# Nanobody substitutions against a plasmid stabilization system protein

The target was a bacterial plasmid stabilization system protein.

Target sequence: MYQVIVLPKALKDLSNLDKSIAKRVTDKLMWLSDKIETINPLALKSNLSGFYKLKIGGYRALYDIDHIKKIIYVHKIGHRKEIYKY

Starting nanobody, numbered sequentially along the chain: QVQLQESGGGLVQAGGSLKLSCTASGLTSGILIMGWFRQIARKKREFVASIFVPGGSTNYLDSVKGRFIISRDDAKNTLYLQMNSLKPEDTAVYYCAALASSRLGGSLVLRLYWGQGTQVTVSS

Co-folded model of the target and the binder:
């Protein structure tokens, strides 16, 4: 079972979402903690290499993984059209 | 820190009911969502139900809708799962989970916490 930590930027992102979207995001983070060992995470490329995306409808959570400590770090949450902007 | 303690598991005959409890202790004012998962023997753990603390919105696994009711007593920081019309396939270890405020160094974060589980056994 991997631990999930929502880092400060992602926590602020989450606090700015409508309650219905925030609920869906938090449900999906619990799901990710449970399933990360069994799924193939969706890796990002280029300047976001080393990160993964979690799809929540039209929204995304960007995360990385410490496999030694078994921790998922959530760095950013936002709409798919905006979250990849550098 | 948040610590989660489940109780209320046991042996019940098919068609019966059980009510699980999960008491949260420590820094509980920052709990954002709580939920129940279950580990069925020889199967992967699965989501059962969740409750989002702001507004109390719930979500359920389709196979338990209408039979299981998640609720929370804010004053006692206790999560409940009322399980009705139990079937042998509901036999599992049930885990409480909470996503709650915590610290990483000096920064405010959210962290996912898990309980140790309580056994529910439904006999045919």
């Amino acid at each position: 079972m991997y631990q999930v930590i929502v880092l400060p930027k992602a926590l602020k992102d989450l606090s700015n979402l409508d309650k219905s979207i925030a609920k869906r995001v938090t449900d999906k983070l619990m799901w990710l903690s449970d399933k990360i060992e069994t799924i193939n995470p969706l890796a990002l490329k280029s300047n976001l290499s080393g990160f993964y995306k979690l799809k929540i409808g039209g929204y995304r959570a960007l995360y990385d993984i410490d496999h030694i400590k078994k921790i998922i770090y959530v760095h950013k949450i936002g709409h798919r059209k905006e979250i990849y902007k550098y | 820190q948040v610590q989660l303690q489940e109780s209320g598991g046991g042996l019940v005959q098919a068609g019966g009911s059980l009510k699980l409890s999960c008491t949260a202790s420590g820094l509980t004012s920052g709990i954002l969502i709580m939920g129940w998962f279950r580990q069925i023997a020889r199967k992967k753990r699965e989501f059962v139900a969740s409750i989002f603390v702001p507004g109390g919105s719930t979500n359920y696994l389709d196979s338990v809708k209408g039979r299981f009711i998640i609720s929370r007593d804010d004053a006692k920081n206790t999560l409940y799962l009322q399980m009705n019309s139990l079937k042998p396939e509901d036999t599992a270890v049930y885990y409480c989970a909470a996503l709650a405020s915590s610290r990483l160094g000096g920064s405010l974060v959210l962290r996912l916490y898990w309980g140790q589980g309580t056994q529910v056994t439904v006999s045919s």

Nothing was measured at the bench: every structure and outcome was a computed prediction.

## The CDR loops

Predicted affinity for the Phe52Ile + Leu104Arg design fell sharply below that of the starting nanobody, which remained the parent sequence. In CDR2, Phe52 had rested on target helix residues Ala22 and Lys23, while Leu104 in CDR3 had grazed target Ile5 and Leu7. The design had no reliable pose, so loss of the aromatic packing was only a possible cause.

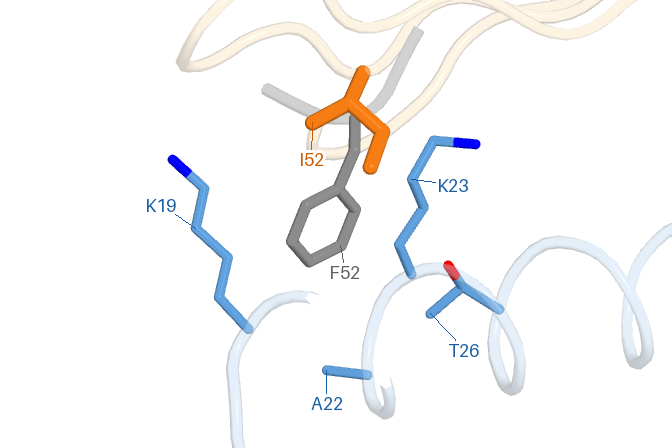
Phe52Ile, with the old side chain in gray, the new one in orange and target Lys19, Ala22, Lys23 and Thr26 in blue. In every panel, a dashed line is a polar contact in that particular model; the text counts only contacts that most of the models share.

The takeaway for Thr28Lys + Arg111Lys was that predicted binding improved, and both substitutions were carried forward. Position 28 in CDR1 had no lasting target contact before or after. In CDR3, Arg111 had hydrogen-bonded to target Gln3 and lain against Ile5, whereas lysine only brushed target Gln3, Val4 and Ile5. These contacts did not explain the gain.

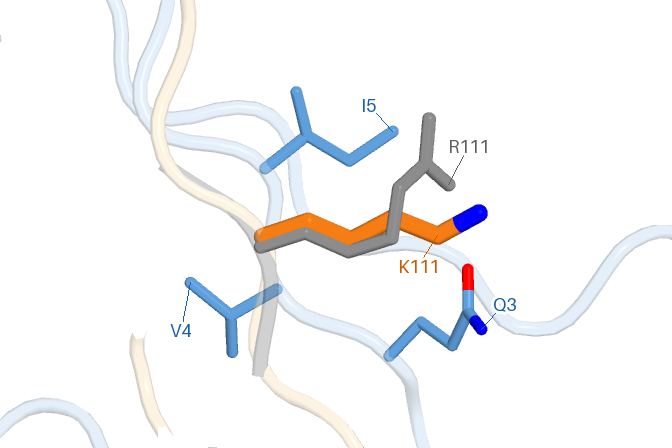
Arg111Lys beside target Gln3, Val4 and Ile5.

Modelled affinity for Leu32Ile + Leu104Val was classed as severely compromised, and the pair was dropped. Leu32 in CDR1 had packed against target Leu14 and Thr26, but isoleucine scarcely reached Thr26. Val104 lost leucine's faint contact with target Ile5 and Leu7. Both new side chains branch nearer the backbone, which may have limited their reach.

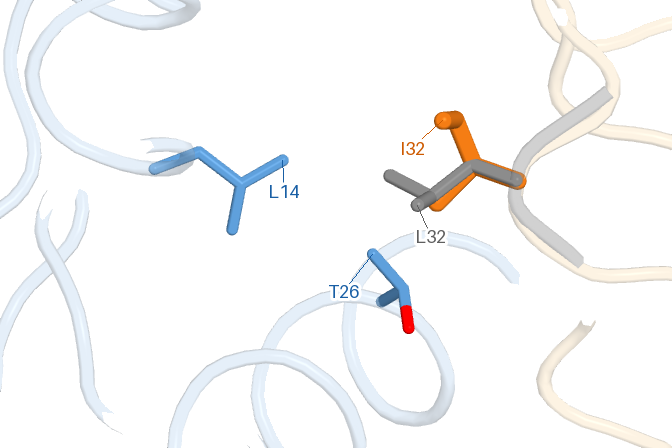
Leu32Ile with target Leu14 and Thr26.

Phe52Trp + Leu112Lys on the binder sent predicted binding far below the parent sequence, which was kept. No dependable pose emerged. Phe52 had covered target Ala22 and Lys23, and Leu112 in CDR3 had paired its backbone with target Val4 while packing against Val4 and Met30. A charge in that nonpolar site was probably costly, though the larger ring at 52 could have contributed.

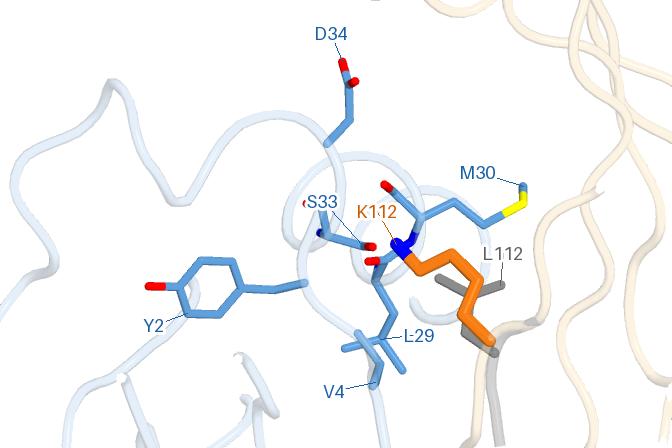
Leu112Lys laid onto the earlier design's pose, among target Tyr2, Val4, Leu29, Met30, Ser33 and Asp34.

## Around the target helix

Predicted affinity for Ile33Asn + Leu108Lys went up, and this design became the parent sequence. Ile33 in CDR1 had lain against target Thr26, Asp27 and Met30. Asparagine kept the packing with Thr26 and Met30 and added hydrogen bonds to Thr26 and Asp27, although binder Leu32 lost its packing against Thr26. In CDR3, Lys108 met target Leu11 as leucine had. An amide satisfying two polar neighbours seemed the likelier source of the gain, but it was not tested alone.

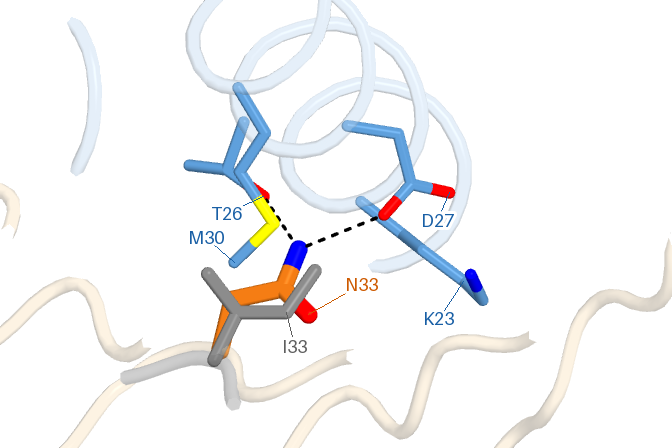
Ile33Asn facing target Lys23, Thr26, Asp27 and Met30.

For Pro54Glu + Val109Tyr, the takeaway was a steep deterioration in computed binding, so the parent sequence stood. Glu54 in CDR2 formed a salt bridge with target Lys19, which proline had only skimmed. In CDR3, Val109 had fitted against target Ile5, Leu7 and Pro8. Tyrosine lost Pro8, and binder Lys111 lost the packing it had by then acquired against target Ile5. The ring may have been too bulky for this patch.

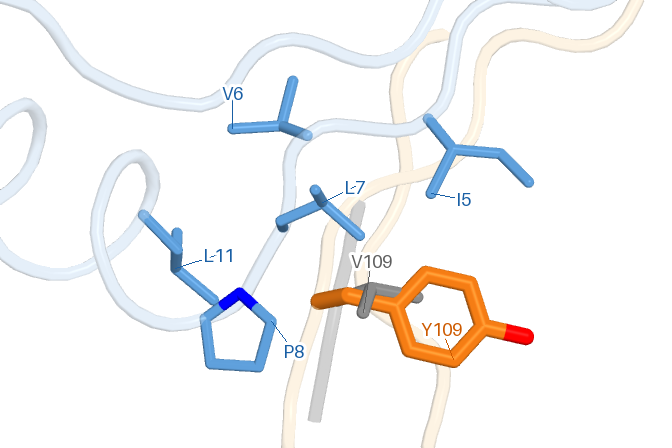
Val109Tyr alongside target Ile5, Val6, Leu7, Pro8 and Leu11.

Expected affinity for Phe52Tyr + Lys111Arg was heavily compromised, and neither substitution was retained. The nanobody docked differently, with position 52 leaving target Lys19, Ala22 and Lys23 for Ile5. Arg111 moved from target Ile5 to the helix, where it hydrogen-bonded to Thr26 and formed a salt bridge with Asp27 but pressed against the similarly charged Lys23. Because the starting interface had accommodated Arg111, tyrosine was the stronger suspect.

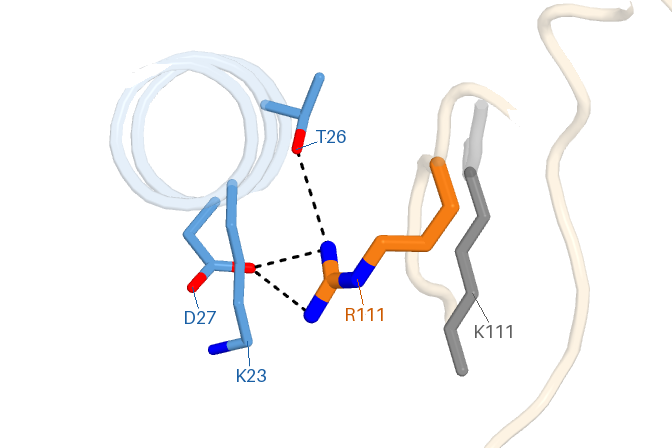
Lys111Arg near target Lys23, Thr26 and Asp27, with the old binder laid onto the new pose.

With Ser50Asp + Leu104Met on the binder, predicted binding was far down against the parent sequence, and the design was set aside. Ser50 in CDR2 had hydrogen-bonded to both target Lys23 and Asp27. Aspartate made a salt bridge with the former but brought its negative charge close to the latter. That repulsion plausibly outweighed the new packing of Met104 against target Ile5 and of binder Leu32 against target Thr26.

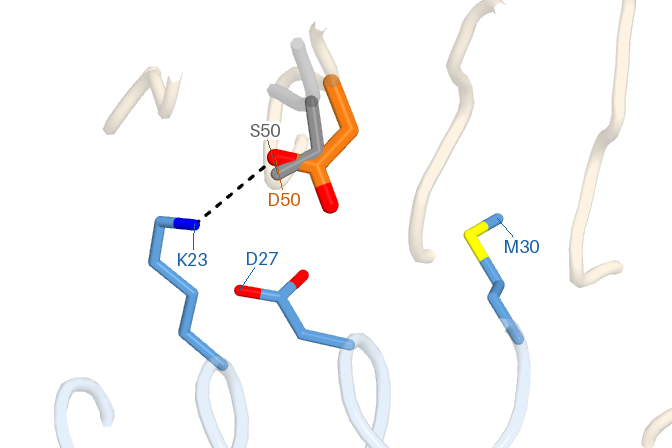
Ser50Asp next to target Lys23, Asp27 and Met30.

Predicted affinity for Pro54Glu + Ser101Tyr rose, and both substitutions entered the parent sequence. Glu54 again replaced proline's glancing contact with packing and a salt bridge to target Lys19. In CDR3, Tyr101 reached target Leu11 where serine had made no stable contact, and binder Ser107 settled against target Pro8. Charge pairing and added nonpolar contact may both have helped. The result also pointed to Val109Tyr as the liability in the earlier Glu54 design.

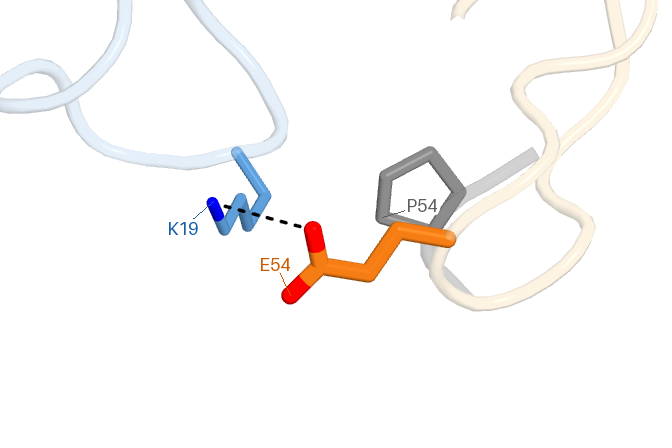
Pro54Glu and target Lys19.

## The paired strands and CDR2

The takeaway for Ser57Thr + Leu110Glu was much weaker modelled binding, and the pair was discarded. Thr57 in CDR2 packed against target Lys23, which serine had hardly reached. Glu110 in CDR3 kept leucine's backbone hydrogen bond to target Val6 and its contacts with Val6 and Leu11, but a carboxylate presumably suited those hydrophobic residues poorly. Binder Leu32 gained packing against target Leu14 and Thr26, while binder Ser107 came away from target Pro8.

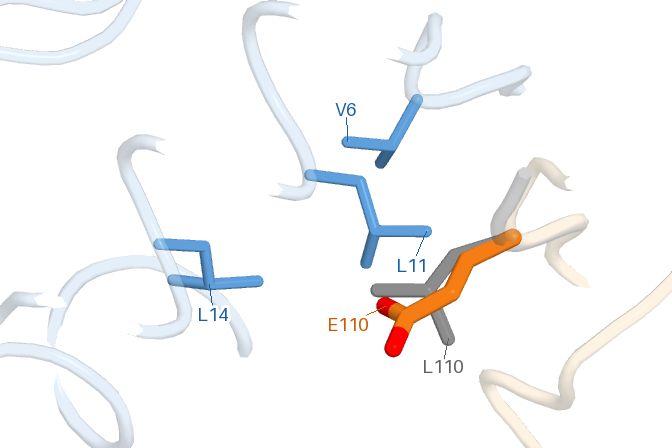
Leu110Glu with target Val6, Leu11 and Leu14.

Computed affinity for Phe52Tyr + Leu110Phe was classed as badly compromised, leaving the parent sequence in place. Tyr52 still lay on target Ala22 and Lys23, and Phe110 preserved the backbone bond to target Val6 and the packing with Val6 and Leu11. Only binder Ser107's contact with target Pro8 disappeared, which did little to explain so large a drop.

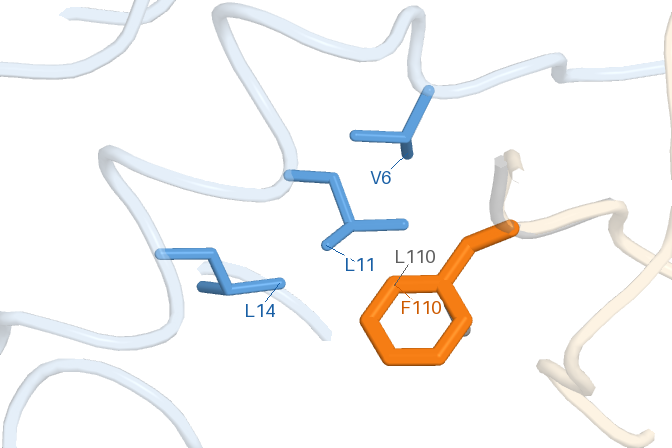
Leu110Phe beside target Val6, Leu11 and Leu14.

Thr58Asp + Leu112Phe on the binder put expected binding far below the parent sequence and was not kept. Position 58 in CDR2 only grazed target Lys23 in either form. Phe112 retained the backbone bond to target Val4 and the packing with Val4 and Met30, and also reached target Ser33. That extra contact may have reflected crowding in a site better sized for leucine.

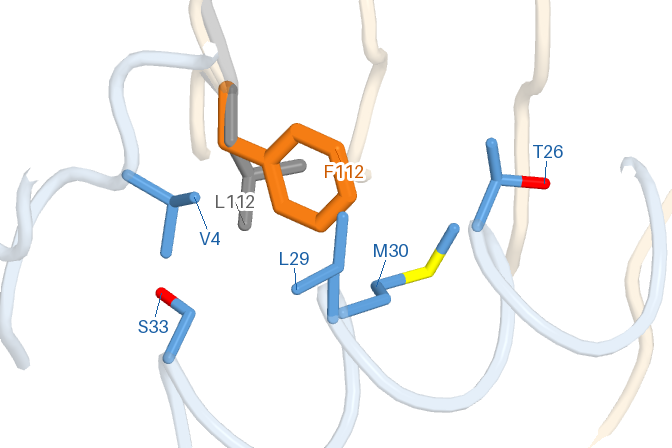
Leu112Phe among target Val4, Thr26, Leu29, Met30 and Ser33.

Predicted affinity for Phe52Trp + Asn59Tyr went down, and the parent sequence was unchanged. Trp52 extended the packing from target Ala22 and Lys23 to Thr26, and framework Phe37 of the binder picked up target Trp31. In CDR2, Tyr59 stayed at the fringe of target Lys23 and Asp27, like asparagine. The contacts offered no clear reason for the decline.

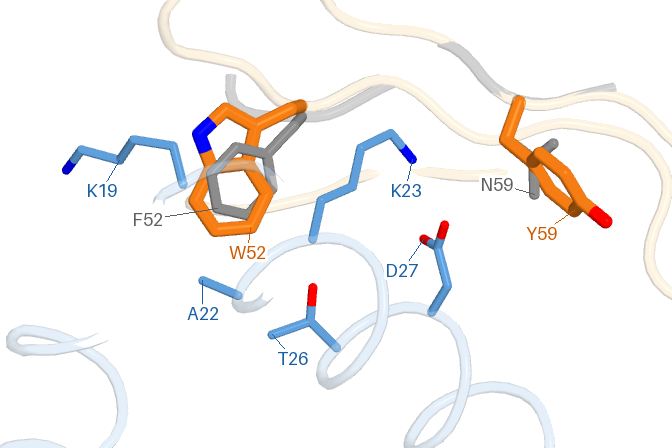
Phe52Trp + Asn59Tyr with target Lys19, Ala22, Lys23, Thr26 and Asp27.

For Ser57Asp + Leu110Ile, the takeaway was that predicted binding held roughly steady, and the pair was not adopted. Asp57 sat more closely against target Lys23 than serine had. Ile110 kept the backbone bond to target Val6 and the packing with Val6 and Leu11. Binder Leu99 gained target Met30, while binder Ser107 lost target Pro8. Set beside the glutamate and phenylalanine designs, this suggested that position 110 suited a medium-sized aliphatic side chain.

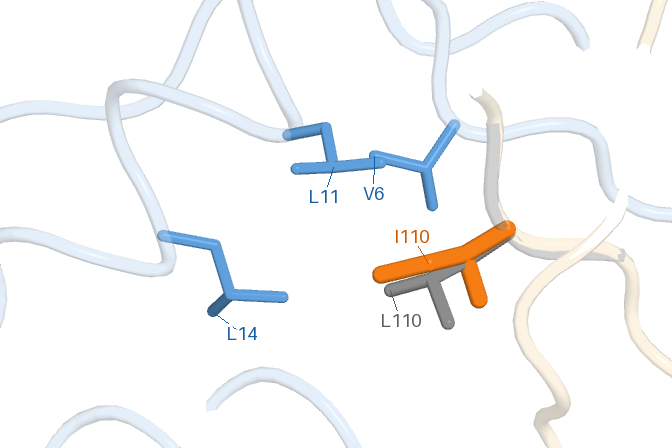
Leu110Ile against target Val6, Leu11 and Leu14.

## Across the helix face and neighbouring strand

Modelled affinity for Asn33Phe + Val109Met was severely compromised, and the design was dropped. No trustworthy pose was obtained. Phenylalanine's side chain could not replace the hydrogen bonds from Asn33 to target Thr26 and Asp27, and methionine was longer than the valine that had nestled against target Ile5, Leu7 and Pro8. Either change could have been responsible.

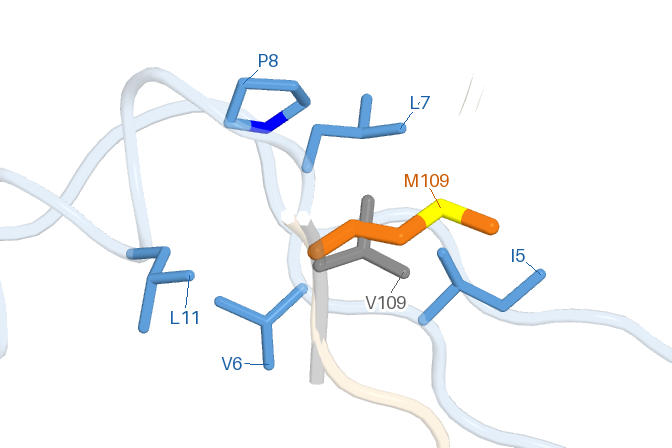
Val109Met with target Ile5, Val6, Leu7, Pro8 and Leu11.

With Asn33Ile + Phe52Tyr on the binder, computed binding was far down against the parent sequence, which was retained. Ile33 lost the hydrogen bonds to target Thr26 and Asp27 and only skimmed the helix. Tyr52 left target Ala22, stayed on Lys23 and hydrogen-bonded to its backbone. Framework contacts shifted, and binder Glu54 lost its salt bridge to target Lys19. Isoleucine had packed well in the starting nanobody, so the tyrosine hydroxyl may have helped displace the loops.

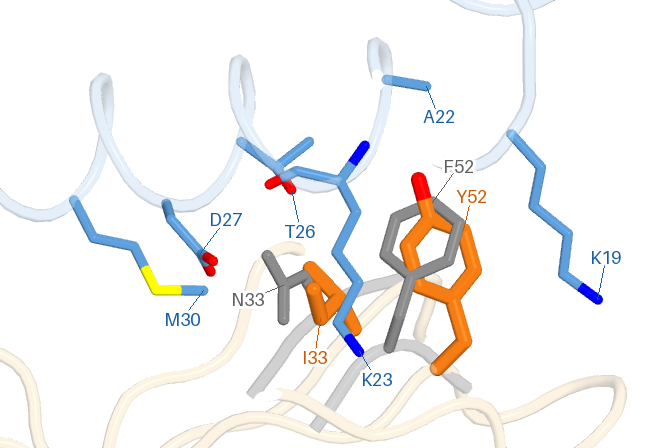
Asn33Ile + Phe52Tyr facing target Lys19, Ala22, Lys23, Thr26, Asp27 and Met30.

Predicted affinity for Leu99Asn + Lys108Arg dropped steeply, and neither substitution was carried forward. In CDR3, Leu99 had rested against target Thr26 and Lys108 against target Leu11. A shorter, polar residue at 99 might have removed useful packing, but without a credible pose the cause remained open.

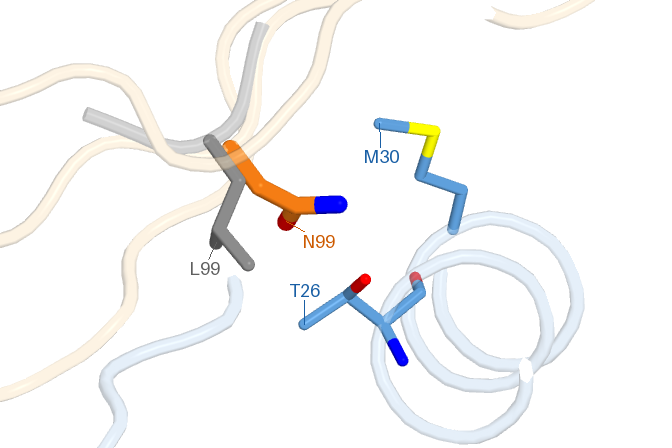
Leu99Asn laid onto the earlier design's pose, near target Thr26 and Met30.

## The whole interface

The best design carried Thr28Lys + Ile33Asn + Pro54Glu + Ser101Tyr + Leu108Lys + Arg111Lys. It was predicted to bind far better than the starting nanobody, with a confidently modelled interface.

Final sequence: QVQLQESGGGLVQAGGSLKLSCTASGLKSGILNMGWFRQIARKKREFVASIFVEGGSTNYLDSVKGRFIISRDDAKNTLYLQMNSLKPEDTAVYYCAALAYSRLGGSKVLKLYWGQGTQVTVSS

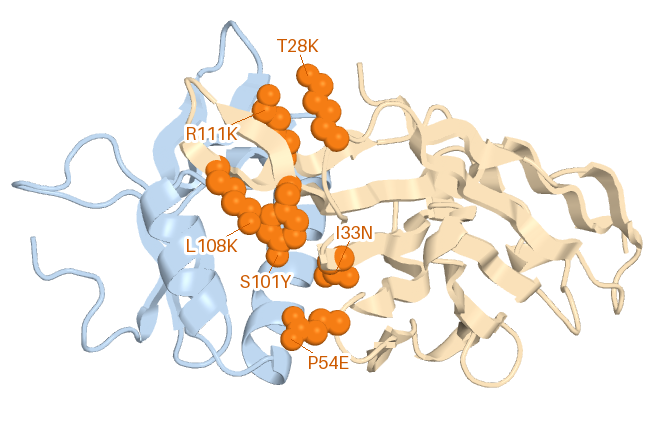
The final complex, with the target in pale blue, the binder in pale orange and side chains that differ from the start as orange spheres.

The predictions favored a binder that held both the target's N-terminal strand and its helix face, although paired substitutions left each single-position preference an inference. Along the strand, binder positions 110 and 112 made backbone hydrogen bonds to target Val6 and Val4. Aliphatic side chains fared best there: valine at 109, leucine or isoleucine at 110, and leucine at 112. Nearby, binder Tyr101 and Lys108 covered target Leu11.

On the helix, the predictions favored small, neutral hydrogen-bonding residues, Asn33 and Ser50, around target Asp27. They also favored Phe52 over target Ala22 and Lys23, an acidic Glu54 opposite target Lys19, and a nonpolar Leu99 against target Thr26. The binder's framework residues Phe37, Arg45 and Trp114 completed the interface around target Met1, Met30 and Asp34.

The predictions argued against charged or aromatic residues at binder positions 110 and 112, extra bulk at 109, an acid at 50, and each replacement tried for Phe52. Added contacts alone were a poor guide, since several designs gained them while losing predicted affinity.